Biochemist: The target is a HEPN domain-containing protein from Synechococcales: MQGQGFHAQACYLAAQAAEKALKALVVATGVTPPHSHSLERLMELLDRQGLNVEPLRELRLKALTRMSSQTRYPQGDEAPADLFDAHDSEPALETATSVVGLATALLAG

The starting nanobody, numbered sequentially along the chain, is: QVQLVESGGGLVQAGGTLKLSCAASGSSITFNARAWYRQAPGKQRELVASILGRSGTNYADSVKGRFTISKDNAENTLYLRMNSLKPEDTAVYYCKADSLEGPRVNDYWGQGTQVTVSS

This is the structural model for those sequences.
């Protein structure tokens, strides 16, 4: 029952939330985060800082990273609302919720 | 099951030094974050010092420059070296460890060790 533009915006916001969460963890390990939008690269940096990142490896971070680009940049002559539906936005929100939750819990401790 | 056991507390005069230890036992689990908390009578428990990952340390303002958090090379034992102790440092000190296990962070707490600083 979502509007057509809702799914694209949800994918974008999910990607941004996950990115910010992982960058907050990188800062907490004492390292300046890169200007990367790649969630997988941020995860690998956290691994180098000594975090157990295996639960993050099980998430679809690469797919979520691509959604940040695809929702912001033209994909031919189609508007972003026409490129995304609930089959995109539901997994994106689930992945982002997992990343944000894990980051928040580690930062609170 | 992971168990955390603190030791090294006791009675010390102001200006003194103590070193707290927190030994972790149980299966081979990697902790993403380790911390010391303290709770004084009538007060809320507060963070004293933490380590995230290999070396991301953080300290409460009230202990900066006086306390040092560290861990051993095998990462089995967490330490808190407390220098220049003050009566206001009197509290029960708790060890905490967090691990990322599947979709959640699990936390583990020790039973606490009393530190009493006399004037």

Structural biologist: All structures and binding changes here come from a computational model that assesses predicted interfaces, not from measurement.

Biochemist: What does Gly102Glu in the binder's CDR3 do?

Structural biologist: It is predicted to be deleterious. The glycine only grazes Pro55 and Leu102 of the target, and with glutamate there is no reliable model of the complex. A charged side chain may sit poorly beside those nonpolar residues, or the loop may need glycine's flexibility. We keep the starting design as the current lead.

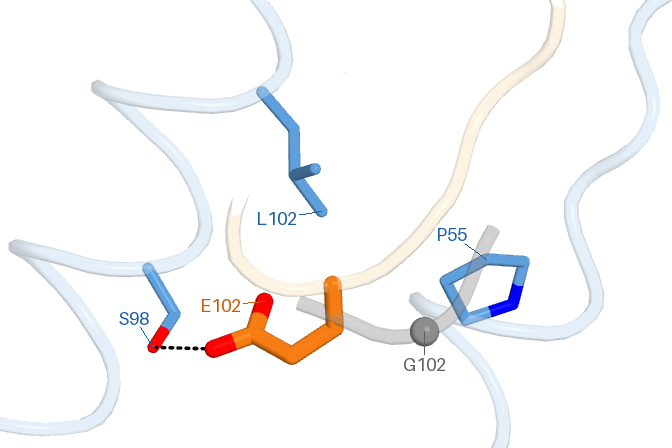
Gly102Glu near target Pro55, Ser98 and Leu102, with the old side chain in gray, the new one in orange and target residues in blue. Only one of the repeated predictions is pictured each time, with dashes for its possible hydrogen bonds; the text counts only contacts that most of the models share.

Biochemist: And Asn32Val, in CDR1?

Structural biologist: That replacement is predicted to be deleterious too. Asn32 rests against target Leu51, Asn52 and Leu106 and hydrogen bonds to the backbone of Asn52. The valine mutant has no dependable pose. Valine could suit the leucines, but its side chain cannot hydrogen bond, which probably matters here.

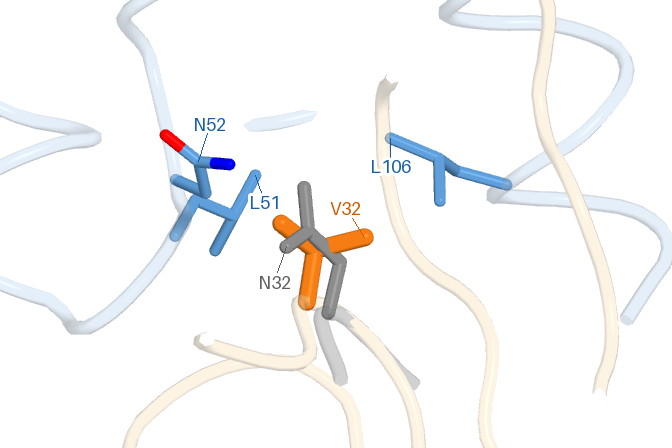
Asn32Val with target Leu51, Asn52 and Leu106.

Biochemist: How does Gly53Tyr in CDR2 fare?

Structural biologist: It is predicted to be strongly deleterious. Gly53 lightly brushes the target's Gln49, Gly50 and Leu51, where a helix runs into a loop. The model cannot place the tyrosine mutant with confidence, so I infer that this close approach leaves little room for a ring.

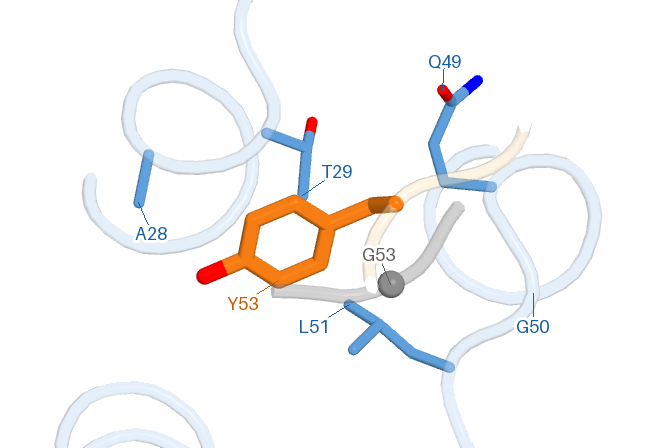
Gly53Tyr with target Ala28, Thr29, Gln49, Gly50 and Leu51.

Biochemist: What about Thr30Ser in CDR1?

Structural biologist: This one is predicted to be neutral. Threonine leans on target Asn52, while serine, a methyl group smaller, hardly reaches it. That contact seems to contribute little, and the current lead stays as it is.

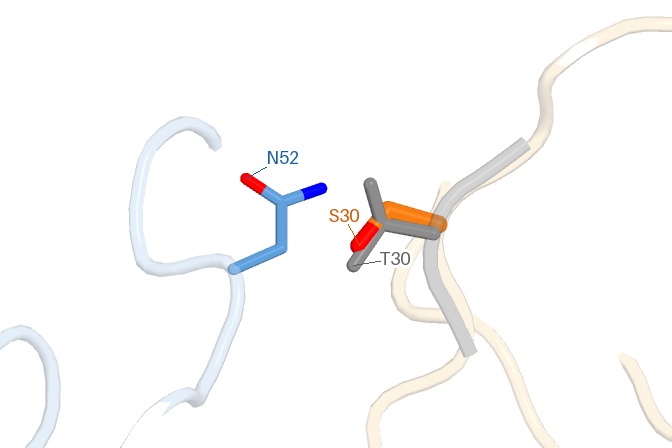
Thr30Ser beside target Asn52.

Biochemist: Suppose the binder carries Ser50Tyr, in CDR2.

Structural biologist: The effect is predicted to be deleterious. The serine makes only glancing contact with Gly109 at the end of the target chain, and tyrosine leaves the binding pose uncertain. Crowding is possible, but so faint a contact does not explain the result.

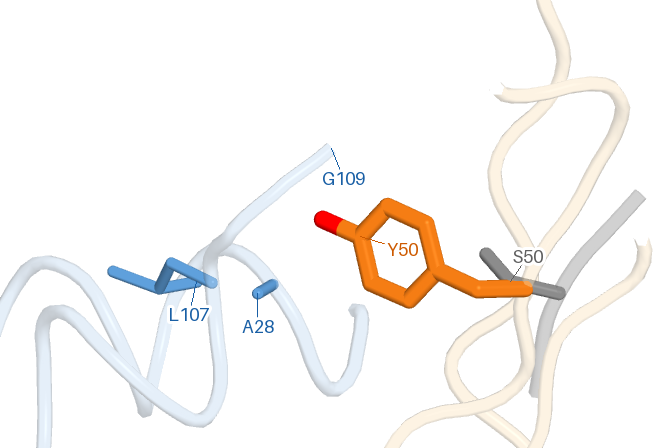
Ser50Tyr with target Ala28, Leu107 and Gly109.

Biochemist: What happens with Leu52Tyr in the same loop?

Structural biologist: That is predicted to be highly deleterious. The binder's leucine nestles against Ala28, Thr29 and Leu51 of the target, a largely nonpolar patch. No trustworthy complex emerges with tyrosine. Its rigid ring and polar tip probably fit badly in a space that accommodates an aliphatic chain.

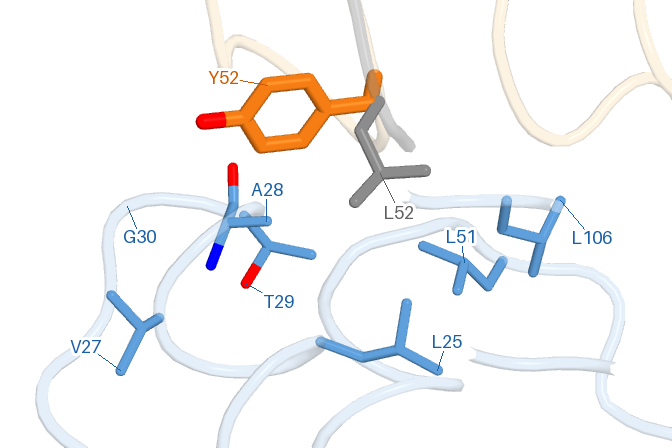
Leu52Tyr laid onto the earlier design's pose, with target residues including Leu25, Ala28, Thr29, Leu51 and Leu106.

Biochemist: And Ser55Gly, also in CDR2?

Structural biologist: It is predicted to be strongly deleterious. Ser55 scarcely meets target Thr29, yet the glycine mutant has no convincing pose. The contacts do not account for this. Added backbone freedom might unsettle CDR2, but that is conjecture.

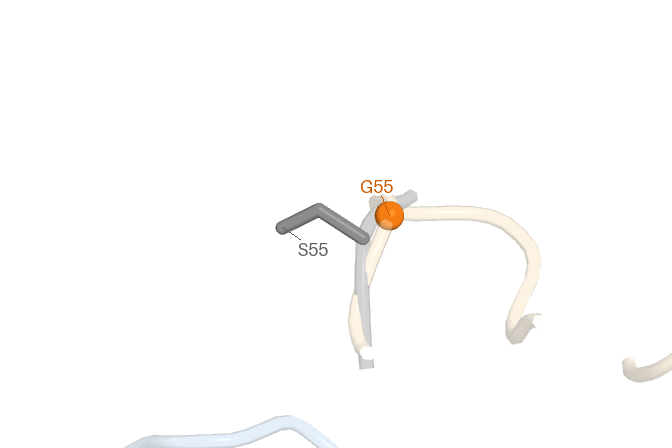
Ser55Gly laid onto the earlier design's pose, with no target residue close enough to be drawn.

Biochemist: Back in CDR1, what does Thr30Tyr give?

Structural biologist: A change that is predicted to be beneficial. Where threonine lies against target Asn52 alone, tyrosine spreads over Gly50, Leu51 and Asn52 and hydrogen bonds to the Gly50 backbone. Having no side chain, that glycine leaves the target's loop exposed, which plausibly suits a flat ring with a hydroxyl. This mutant becomes the current lead.

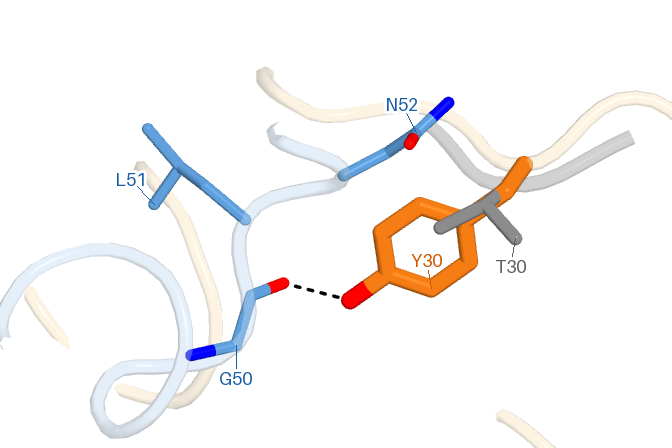
Thr30Tyr with target Gly50, Leu51 and Asn52.

Biochemist: On that background, how does Arg54Lys/Leu100Arg, in CDR2 and CDR3, behave?

Structural biologist: The pair is predicted to be severely deleterious. In the current lead, Arg54 hydrogen bonds to the backbone of target Arg48, lies along Gln49 and shares a backbone-to-backbone hydrogen bond with it. Leu100 sits on the target's Pro55, Leu102 and Leu106.

The mutant cannot be positioned reliably. Lysine keeps the charge but lacks arginine's broad hydrogen-bonding group, while arginine at 100 brings charge to a greasy surface. Either could be responsible.

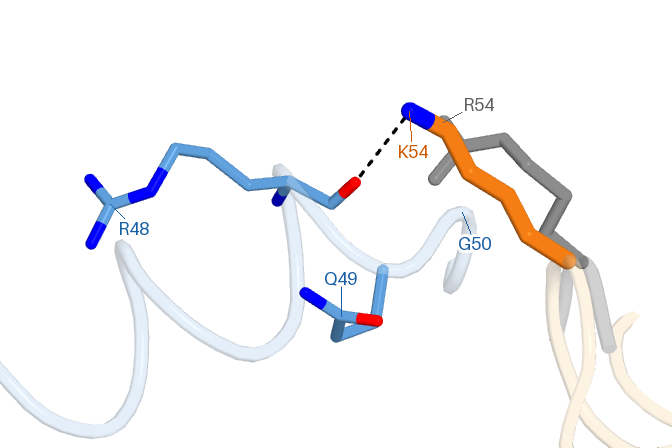
Arg54Lys with target Arg48, Gln49 and Gly50.

Biochemist: What about Val105Phe in CDR3?

Structural biologist: Phenylalanine there is predicted to be strongly deleterious. The binder's valine fits against Leu102, Ala105 and Leu106 on one face of a target helix, and the mutant yields no credible pose. Both side chains are hydrophobic, so size or shape is the likely problem.

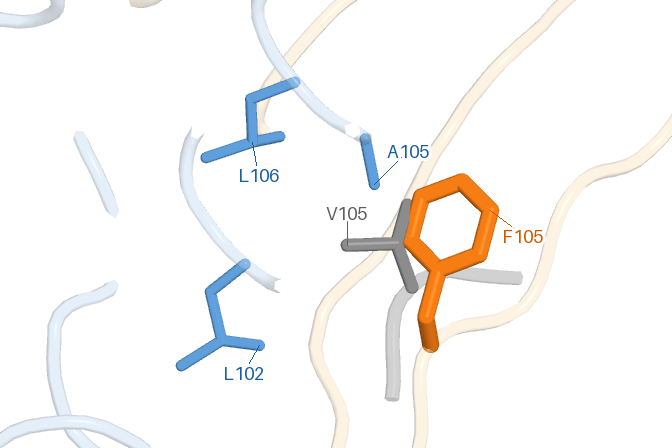
Val105Phe with target Leu102, Ala105 and Leu106.

Biochemist: How do the two replacements in Tyr30Arg/Ser55Arg work out?

Structural biologist: Together they are predicted to be deleterious. Arg30 still contacts target Asn52 but gives up tyrosine's packing on Gly50 and Leu51 and its hydrogen bond to Gly50. Arg55 only skims target Thr29 and Gln49.

The binder's Gly56 gains a backbone-to-backbone hydrogen bond with Thr29, but its framework Tyr37 loses a bond to the target's Ala108 backbone, and Leu100 leaves target Leu102. Losing the tyrosine at 30 is a plausible cause, though the replacements cannot be separated. Neither is kept.

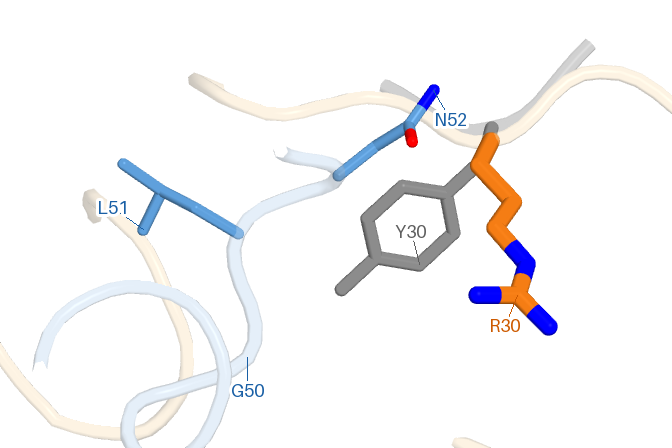
Tyr30Arg with target Gly50, Leu51 and Asn52.

Biochemist: What does reversing a charge in CDR3 with Asp98Lys do?

Structural biologist: It is predicted to be beneficial. Aspartate has only marginal contact with target Ala105, Leu106 and Gly109. Lysine lies against Leu106 and Gly109 and hydrogen bonds to the Ala105 backbone, although the binder's Tyr37 loses its bond to Ala108.

The target helix ends here, and the free carbonyls at a helix's C-terminal end generally favor a positive donor over a carboxylate. That probably explains the gain. Lys98 joins Tyr30 in the current lead.

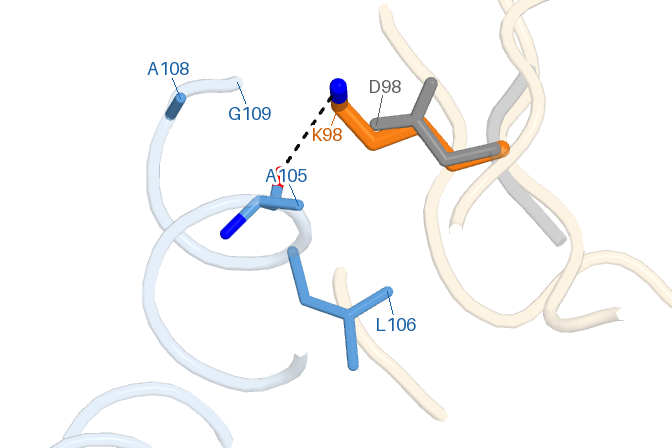
Asp98Lys with target Ala105, Leu106, Ala108 and Gly109.

Biochemist: And Leu52Met/Pro103Phe, in CDR2 and CDR3?

Structural biologist: This combination is predicted to be beneficial. Methionine keeps leucine's contacts with target Ala28, Thr29 and Leu51 and also reaches Leu106, perhaps because a flexible chain can adapt where tyrosine cannot. Pro103 just grazes target Leu102, whereas phenylalanine covers Pro55, Leu59, Ser98 and Leu102, a mostly hydrophobic surface.

Elsewhere, Lys98 gains a hydrogen bond to the target's Ala108 backbone and Leu100 reaches target Asn52. Packing is lost between Tyr30 and target Leu51, Lys98 and target Gly109, and Val105 and target Leu102. Neither replacement can take the credit alone, and both enter the current lead.

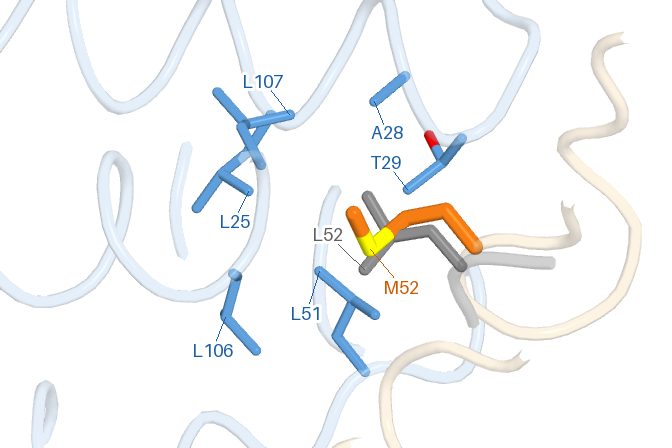
Leu52Met with target Leu25, Ala28, Thr29, Leu51, Leu106 and Leu107.

Biochemist: What if the binder then takes Lys98Ser?

Structural biologist: That is predicted to be very deleterious. Lysine hydrogen bonds to the backbone of target Ala105 and Ala108 and rests on Leu106, while serine retains only a faint touch on Leu106. The binder's Lys96 also loses its bond to the Gly109 backbone, and Arg54 and Leu100 slip off target Gly50 and Asn52, respectively.

Tyr30 and Val105 regain target Leu51 and Leu102, evidently without compensating. Since aspartate and serine both fall short of lysine, length and positive charge appear to matter. Lys98 stays.

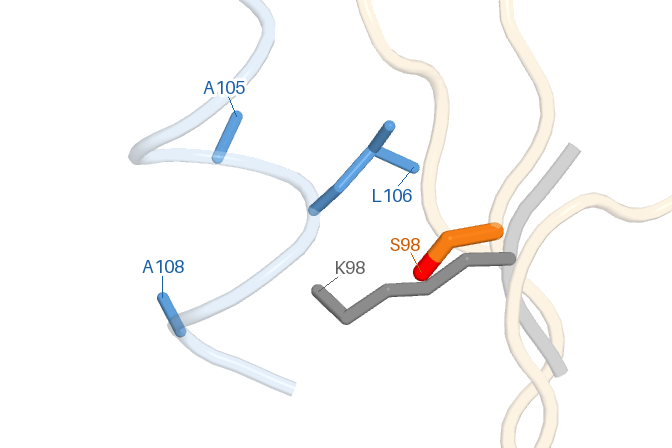
Lys98Ser with target Ala105, Leu106 and Ala108.

Biochemist: How does Arg54Asp/Gly56Arg in CDR2 do?

Structural biologist: It is predicted to be strongly deleterious. Arg54 in the current lead hydrogen bonds to the target's Arg48 and Gln49 backbone and lies over Gln49 and Gly50. Gly56 brushes target Ala28, Thr29 and Gly30. The mutant's placement is unresolved. Aspartate would bring negative charge toward the carbonyls at another helix end, and arginine at 56 may crowd the target.

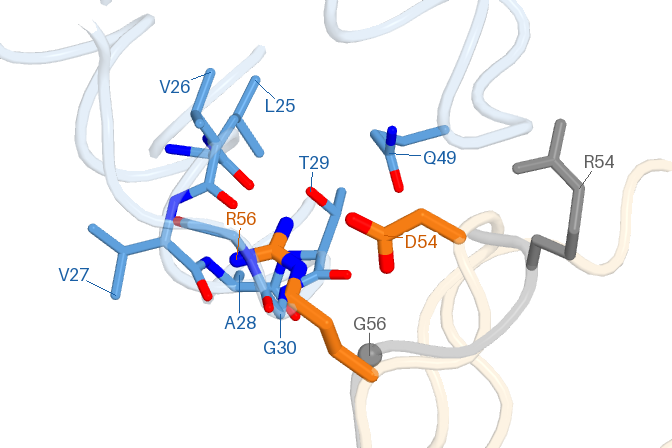
Arg54Asp/Gly56Arg laid onto the earlier design's pose, with target residues including Ala28, Thr29, Gly30 and Gln49.

Biochemist: And Arg54Asp/Gly56Ser?

Structural biologist: Again the pair is predicted to be strongly deleterious, with no reliable pose to show what replaces the contacts of Arg54 and Gly56. Serine is small, so bulk at 56 is unlikely to explain both mutants. The shared Arg54Asp is a suspect, but both also remove the glycine, whose flexibility may be needed.

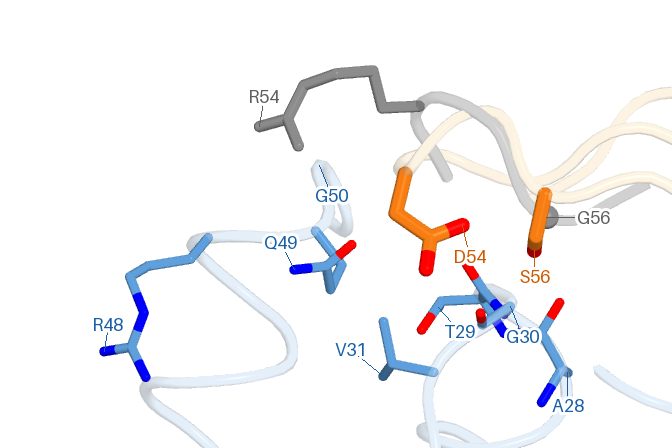
Arg54Asp/Gly56Ser laid onto the earlier design's pose, with target residues including Thr29, Gly30, Arg48, Gln49 and Gly50.

Biochemist: Which design is best overall?

Structural biologist: The one carrying Thr30Tyr/Leu52Met/Asp98Lys/Pro103Phe, which is predicted to be far better than the start and has a confidently modelled interface: QVQLVESGGGLVQAGGTLKLSCAASGSSIYFNARAWYRQAPGKQRELVASIMGRSGTNYADSVKGRFTISKDNAENTLYLRMNSLKPEDTAVYYCKAKSLEGFRVNDYWGQGTQVTVSS

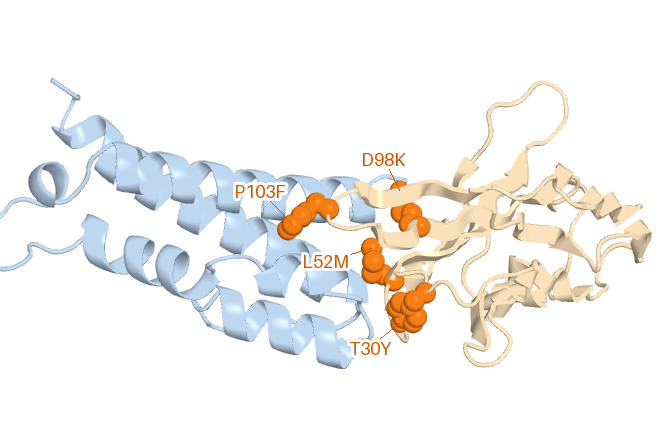
The whole final complex, with the target in pale blue, the binder in pale orange and side chains that differ from the start as orange spheres.

Biochemist: So what does this target want from a binder?

Structural biologist: The predictions favor hydrogen bonds to its exposed backbone, combined with well-fitted hydrophobic packing. Along target residues 48 to 52, that means the binder's aromatic Tyr30, polar Asn32 and long, positive Arg54. At target Ala105, Ala108 and Gly109, it means Lys98, supported by Lys96 and Tyr37.

For packing, they favor an aliphatic chain at binder position 52, against target Ala28, Thr29 and Leu51. Leu100, Phe103 and a compact Val105 cover the surface formed by target Pro55, Leu59, Leu102 and Leu106. The support for Met52, Phe103, Arg54 and Leu100 comes from paired replacements, so their individual worth is less certain.

On the binder, the predictions argue against large rings at 50, 52, 53 and 105, valine at 32, glycine at 55, glutamate at 102, and short or acidic side chains at 98. More tentatively, they favor leaving Arg54 and Gly56 intact and keeping charge away from position 100.